# Side-chain replacements in a minibinder against the chaperone FimC

An exposed β-strand poses a double chemical problem. Its backbone amides and carbonyls need hydrogen-bond partners, while its side chains can place hydrocarbon and charge next to each other. The site considered here, on the chaperone protein FimC from Enterobacterales, is such a stretch, with isoleucines and leucines interspersed among lysines and arginines. A 77-residue minibinder starts out with its own strands paired along it.

Target sequence: MRKHRFLSVFSKTCLMMTLLLSARYAGAVVNSTQSRLVFNENSIVETLVLVNSERAPALVQVWSDDNDPLAQPDNLHTPLVVVPPLFKLEPGESRNLRVMLSSRQEIAAGRERVYWLNIYQIPPNTQSDGEKGKKIILPLRIRLKVFVRPAGLKAPDENIGESLIFTLKKGSSTNRSLLITNPTPYNMTLGELRLGGKQLTTMMIAPGASTAVPLSPASASGLLSWSVIDDYGKQIAYTRQL

Starting binder sequence: MKITVTKEGDKEVYYAVFELDPDKPYFAKEIVKFLSSEPQTAKDEKEALEKLRERLKEFFKKYPNKKPEDEEVKKLV

All structures and changes in binding described here come from computation, and none has been checked by measurement. Replacements are always in the binder, and each variant is built on and compared with the template, the best design up to that point.

## 1. Y14F

Binder Y14, in strand 2, lies against target K134 and I136 and forms backbone hydrogen bonds with K135 and I137. Replacing it with phenylalanine is predicted to be beneficial, and this variant becomes the template. F14 keeps the same contacts. The hydroxyl had no evident partner on the target, so a plain ring may better suit isoleucine and the hydrocarbon stem of lysine.

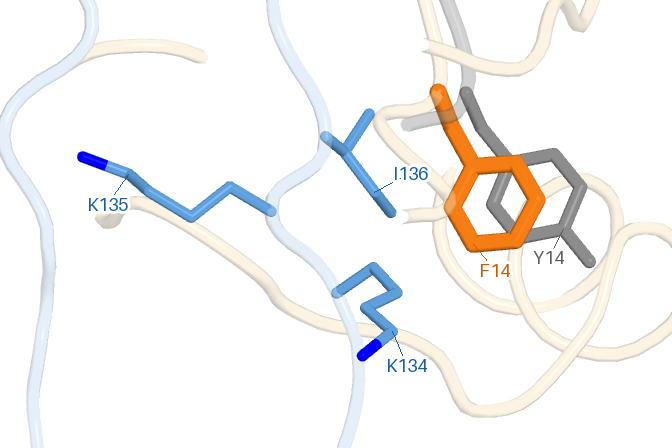
Y14F beside target K134, K135 and I136, with the old side chain gray, the new one orange and target residues blue. Here and below, any dashes link polar atoms that lie close in one sampled model; the description keeps to bonds found in a majority of the models.

## 2. P22N and T41I

Binder loop residue P22 rests against target S35, I142 and L144. T41, in strand 4, contacts target G133 and K134 and hydrogen-bonds to the K132 backbone. Predicted affinity decreases, and the template stands. N22 adds hydrogen bonds to the backbone of target S35 and R143, but I41, lacking a hydroxyl, loses the bond to K132. That loss or the removal of proline's rigidity could be responsible.

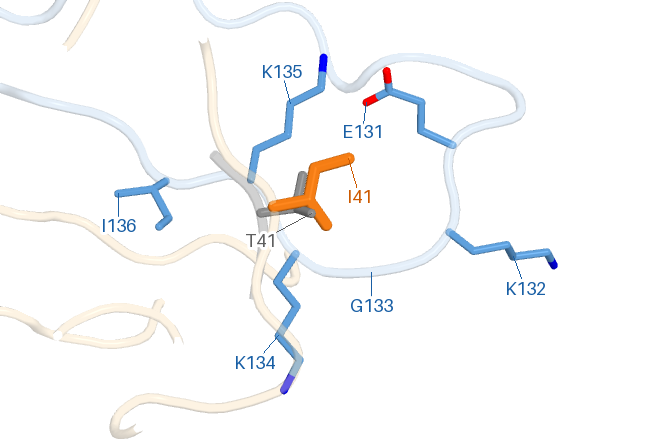
T41I with the target segment from E131 to I136.

## 3. E19K and D21N

Binder E19, in strand 3, forms a salt bridge with target R141 and touches R143, while loop residue D21 pairs with target K145. The combination is predicted to be strongly deleterious and is discarded. The binder shifts, K19 only grazes R141, and N21 has no persistent partner. Reversing one negative charge and removing another probably spoils the match to this basic patch, although their separate costs are unknown.

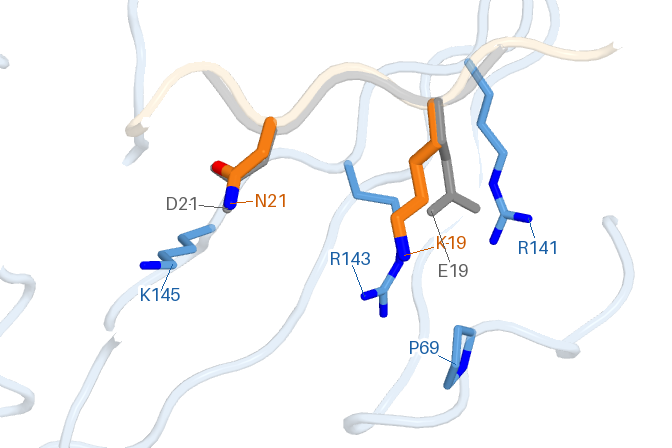
E19K and D21N with target P69, R141, R143 and K145.

## 4. T6K and Q40M

Binder T6, in strand 1, has no lasting target contact. Q40, in strand 4, meets target I136 through both backbone hydrogen bonding and packing. Predicted affinity increases, and both replacements enter the template. K6 makes no lasting contact either, and M40 preserves the interactions with I136. Methionine is plausibly a better neighbor for isoleucine than a polar amide is, but an indirect contribution from K6 cannot be excluded.

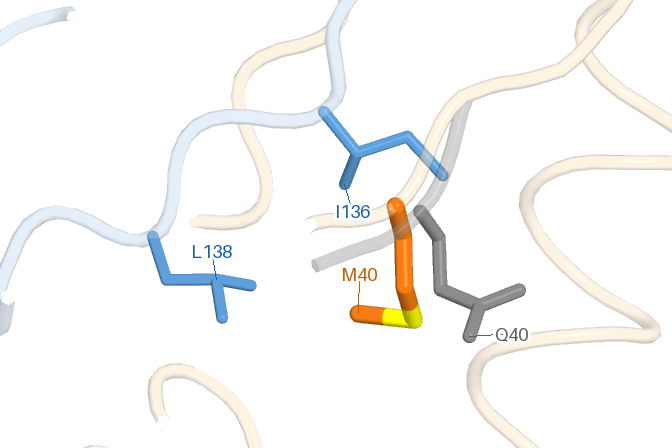
Q40M beside target I136 and L138.

## 5. E12N and D23Y

Binder E12, in strand 2, lies along target K134 and forms a salt bridge with it. Loop residue D23 bridges to target R36 and K145 and touches T189 and I229. Predicted affinity decreases sharply, so neither replacement is kept. The variant cannot be placed reliably on the target, leaving its contacts unknown. Both replacements remove carboxylates from basic partners, and tyrosine may also be too large for the aspartate's place.

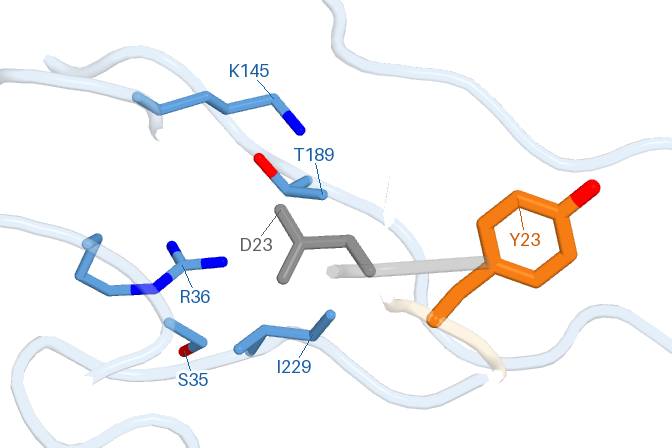
D23Y, overlaid on the template's pose, with target S35, R36, K145, T189 and I229.

## 6. A28Y and E38G

Binder A28, in helix 1, makes marginal contact with target L140, and loop residue E38 has no regular partner. This variant is predicted to be deleterious and is set aside. Neither new residue engages the target consistently, and binder L35 loses contact with target L138. The bulky ring or the more flexible loop may disturb the position of helix 1.

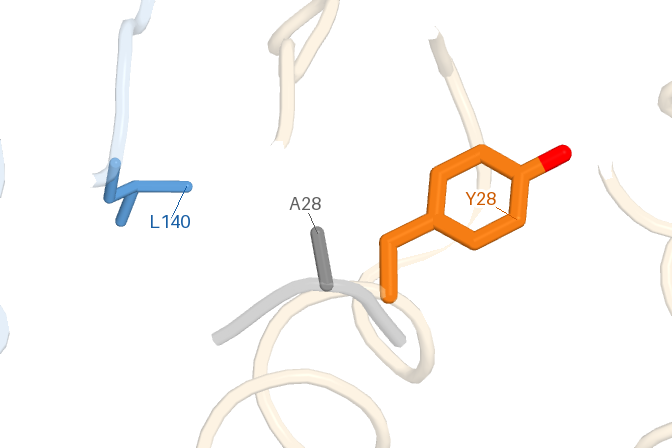
A28Y near target L140.

## 7. A42G

Binder A42, in strand 4, forms a backbone hydrogen bond with target K134 and sits against I136. Removing its methyl group causes a large decrease in predicted affinity, and alanine stays. G42 keeps the backbone bond but loses I136. Binder T41 also lets go of target K132 and G133, although M40 gains contact with L138. The methyl group probably fills a small space, and glycine's flexibility may further loosen the strand.

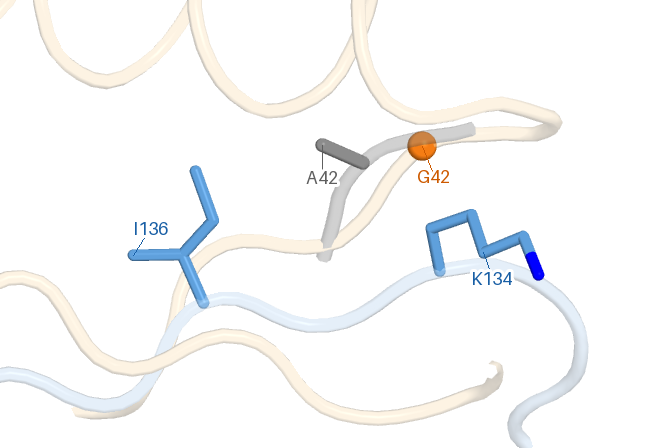
A42G with target K134 and I136.

## 8. A16S and L35Y

Binder A16, in strand 2, pairs with the backbone of target I137, and L35, in helix 1, touches target L138. Together the replacements are predicted to be deleterious, leaving the template unchanged. Both interactions persist, and binder P39 gains contact with target Q127, so the contacts do not explain the result. Added bulk or hydroxyl groups may fit poorly along this nonpolar stretch.

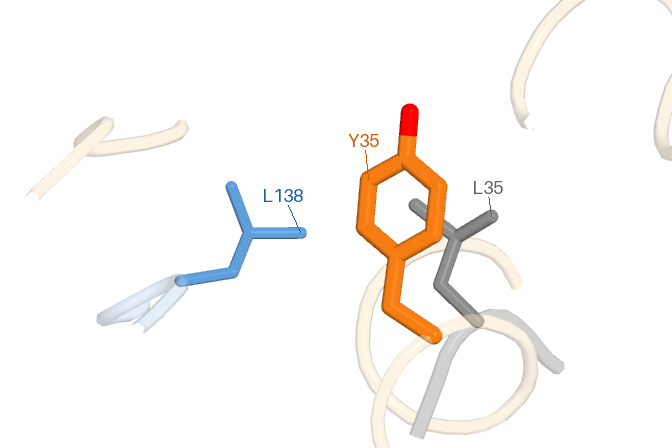
L35Y beside target L138.

## 9. M40V

Binder M40 contacts target I136 and hydrogen-bonds to its backbone. With valine here, predicted affinity decreases, and methionine is retained. V40 maintains both interactions, but binder A42 no longer touches I136. Valine generally suits β-strands, yet its short, branched shape seems to support the packing around this isoleucine less well than a long, flexible chain.

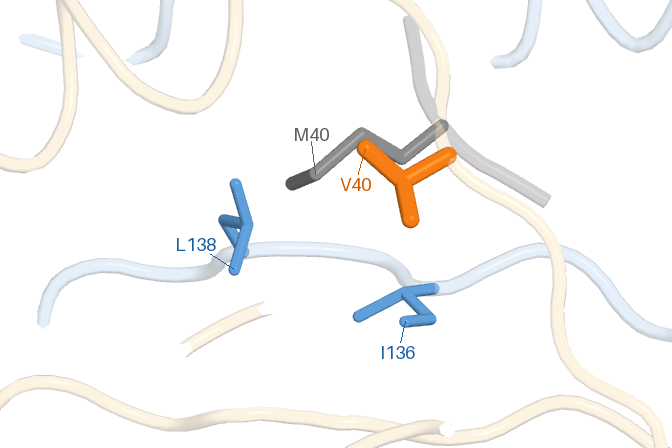
M40V with target I136 and L138.

## 10. V5L and L20M

Binder V5, in strand 1, has no persistent target contact. L20, in strand 3, touches target I142 and pairs with the backbone of R141 and R143. The variant is predicted to be beneficial and becomes the template. L5 now reaches target K134, while M20 keeps the leucine's interactions. Elsewhere, binder E8 hydrogen-bonds to target N125, binder Y15 meets target I122, and the salt bridge from binder E12 to K134 disappears. The longer reach at position 5 is a plausible cause, though it is not tested alone.

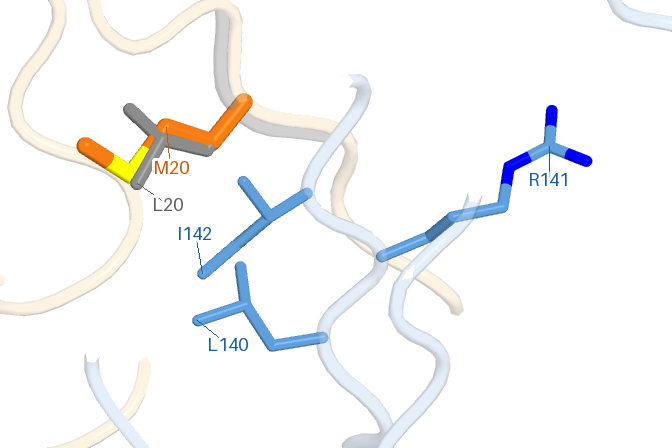
L20M with target L140, R141 and I142.

## 11. K66Y

Binder K66 lies in a loop away from the interface. Its replacement is predicted to be neutral and is not adopted. Y66 is likewise out of contact, which probably explains the indifference. Binder Y15 loses its contact with target I122 at no evident cost.

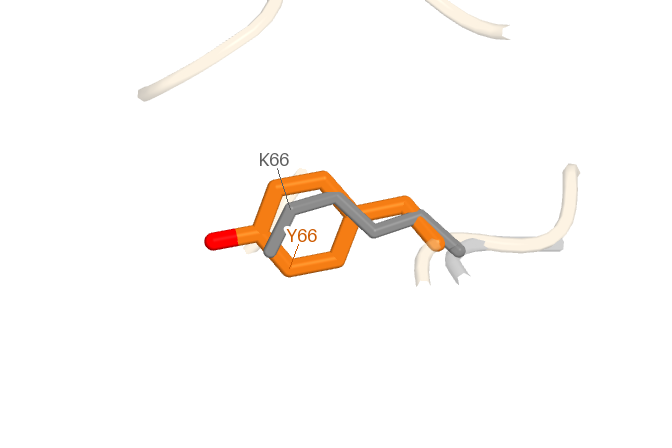
K66Y, with no target residue close enough to be drawn.

## 12. M20L, P25N and A28I

Binder M20 touches target I142 and pairs with the backbone of R141 and R143. Loop residue P25 has no regular partner, and A28 only brushes target L140. Predicted affinity increases, and all three replacements are carried forward. The restored L20 keeps its backbone bonds and contacts both L140 and I142, while binder P22 gains target R143. N25 remains unengaged, and I28 is still marginal against L140. Closer nonpolar packing may underlie the gain, but no single replacement can be credited.

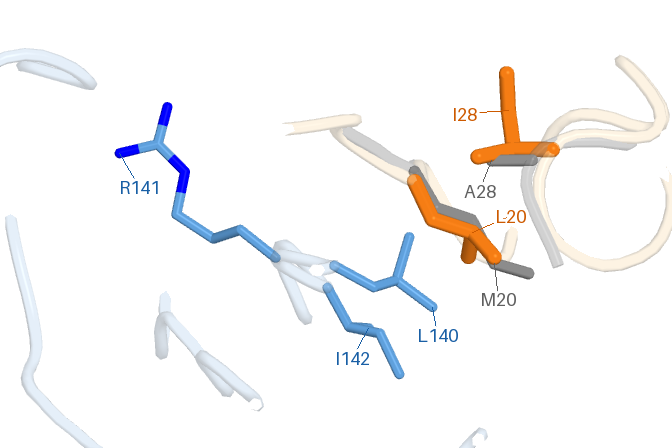
M20L and A28I with target L140, R141 and I142.

## 13. L5F and L20I

Binder L5 leans on target K134, and L20 contacts target L140 and I142 while pairing with the R141 and R143 backbone. These replacements are predicted to be deleterious, and both leucines remain. F5 loses K134, which regains its salt bridge with binder E12. I20 reproduces the leucine's contacts. The loss at position 5 is the more visible explanation, although the altered branching at position 20 could also matter.

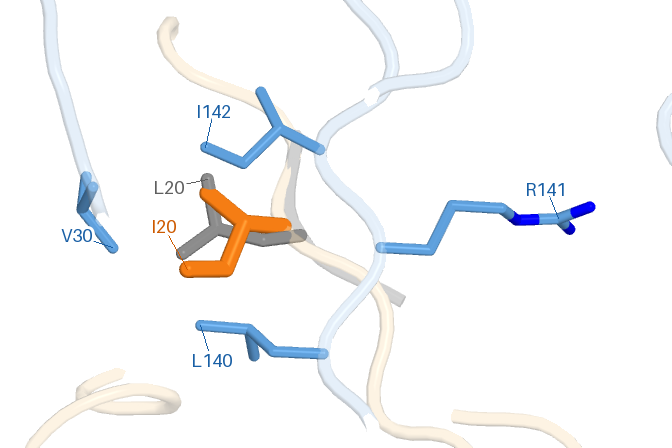
L20I with target V30, L140, R141 and I142.

## 14. K11G, M40A and A42F

Binder K11, in strand 2, skims target Q127 and D129. M40 and A42 both touch target I136 and pair with the backbone of I136 and K134, respectively. Predicted affinity decreases greatly, and the variant is dropped. G11 only grazes K134, and A40 keeps its backbone bond but loses the packing. F42 spreads across target K134, K135 and I136, while binder L5, E12 and F14 all lose their packing against K134. The ring may crowd out these neighbors, with the shortened residue 40 possibly adding to the cost.

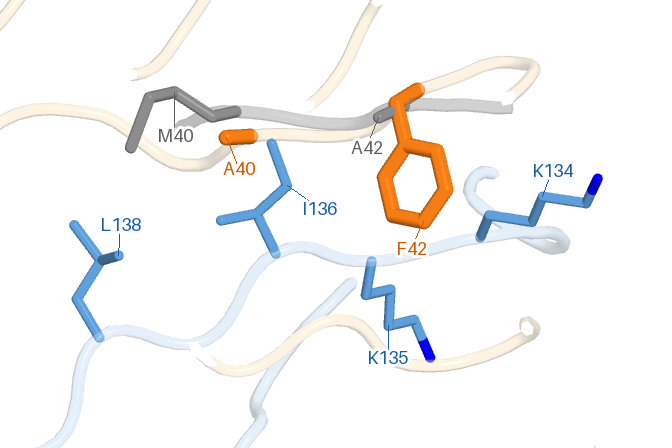
A42F and M40A with target K134, K135, I136 and L138.

## 15. E19R, E38G and A42R

Binder E19 forms salt bridges with target R141 and R143, E38 lightly touches target Y25, and A42 sits against target I136 while bonded to the K134 backbone. The set is predicted to be severely deleterious and is not retained. No dependable bound arrangement emerges. Each new arginine would face positive target residues, so charge repulsion is a reasonable inference, though the individual effects are unresolved.

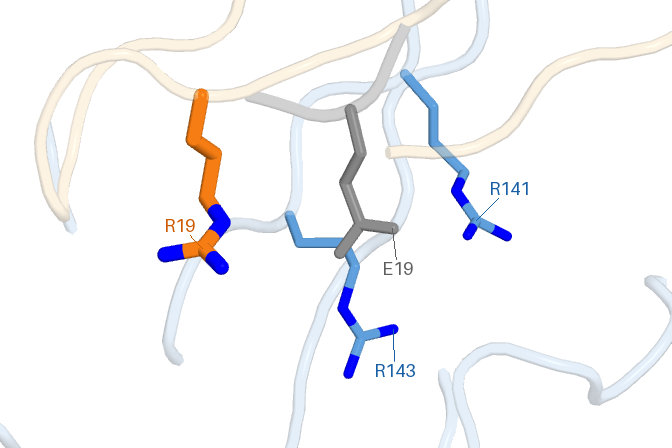
E19R, overlaid on the template's pose, with target R141 and R143.

## 16. A42R

Here arginine alone replaces binder A42, the neighbor of target I136 and backbone partner of K134. Predicted affinity decreases steeply, and the template is kept. R42 preserves the backbone bond but loses I136, which binder L52 now touches. Binder L5, Y15 and P22 lose contact with target K134, I122 and R143, respectively. This replacement could therefore account for much of the preceding result. Given the outcome with glycine, the position seems to need a side chain, but a small one.

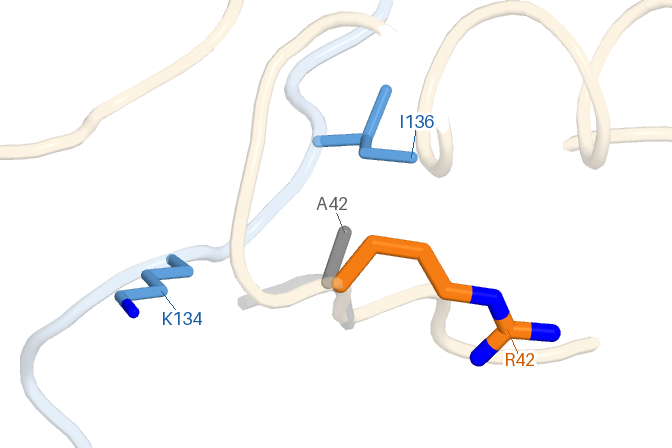
A42R beside target K134 and I136.

## 17. F14I, F18I and A42Q

Binder F14 lies against target K134 and I136, F18 in strand 3 pairs with the backbone of target P139 and R141, and A42 adjoins I136. The variant is predicted to be markedly deleterious and is not taken up. Backbone pairing survives at each position, Q42 still touches I136, and I18 gains target L138 and L140. However, I14 loses I136, binder L5 and E12 lose their packing against K134, and binder Y15 loses I122. Removing the ring at position 14 or enlarging residue 42 may outweigh the new contacts.

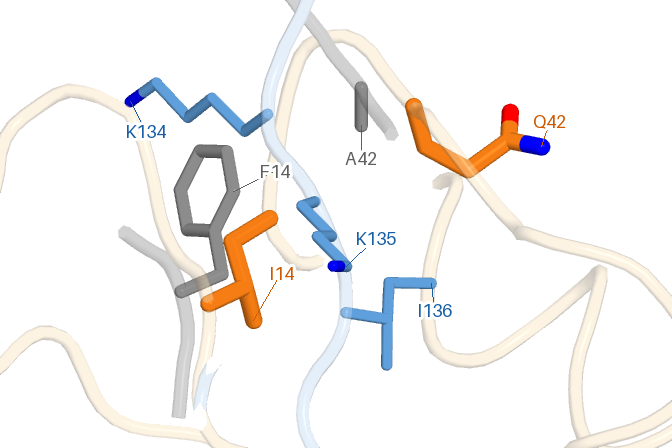
F14I and A42Q with target K134, K135 and I136.

## The resulting design and what the target favors

The best design overall is variant 12, which differs from the start by V5L, T6K, Y14F, P25N, A28I and Q40M. Its predicted affinity is much higher than that of the starting binder, and its interface is modelled with confidence.

Final binder sequence: MKITLKKEGDKEVFYAVFELDPDKNYFIKEIVKFLSSEPMTAKDEKEALEKLRERLKEFFKKYPNKKPEDEEVKKLV

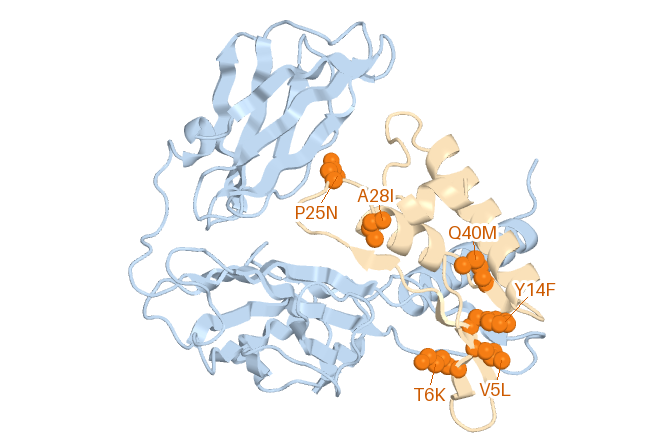
The final complex, with the target pale blue, the binder pale orange and side chains that differ from the start as orange spheres.

The predictions favor a binder that pairs with the backbone of target K134 to R143, here through positions 14, 16, 18, 20, 40 and 42. Pairing alone appears insufficient, since it survives in many variants with lower predicted affinity. Around target K134 and I136, the preferred side chains are nonpolar and closely sized: phenylalanine at binder position 14, methionine at 40 and, above all, alanine at 42. With less certainty, leucine suits position 5 beside K134, position 35 beside L138 and position 20 beside L140 and I142, while threonine at 41 supplies a hydrogen bond to the K132 backbone.

At the other end of the site, the predictions favor carboxylates at binder positions 19, 21 and 23, facing target R141, R143, K145 and R36, although this rests on combined replacements. They argue against neutralizing or reversing those charges, against a short branched residue at 40, and against either removing or enlarging the side chain at 42.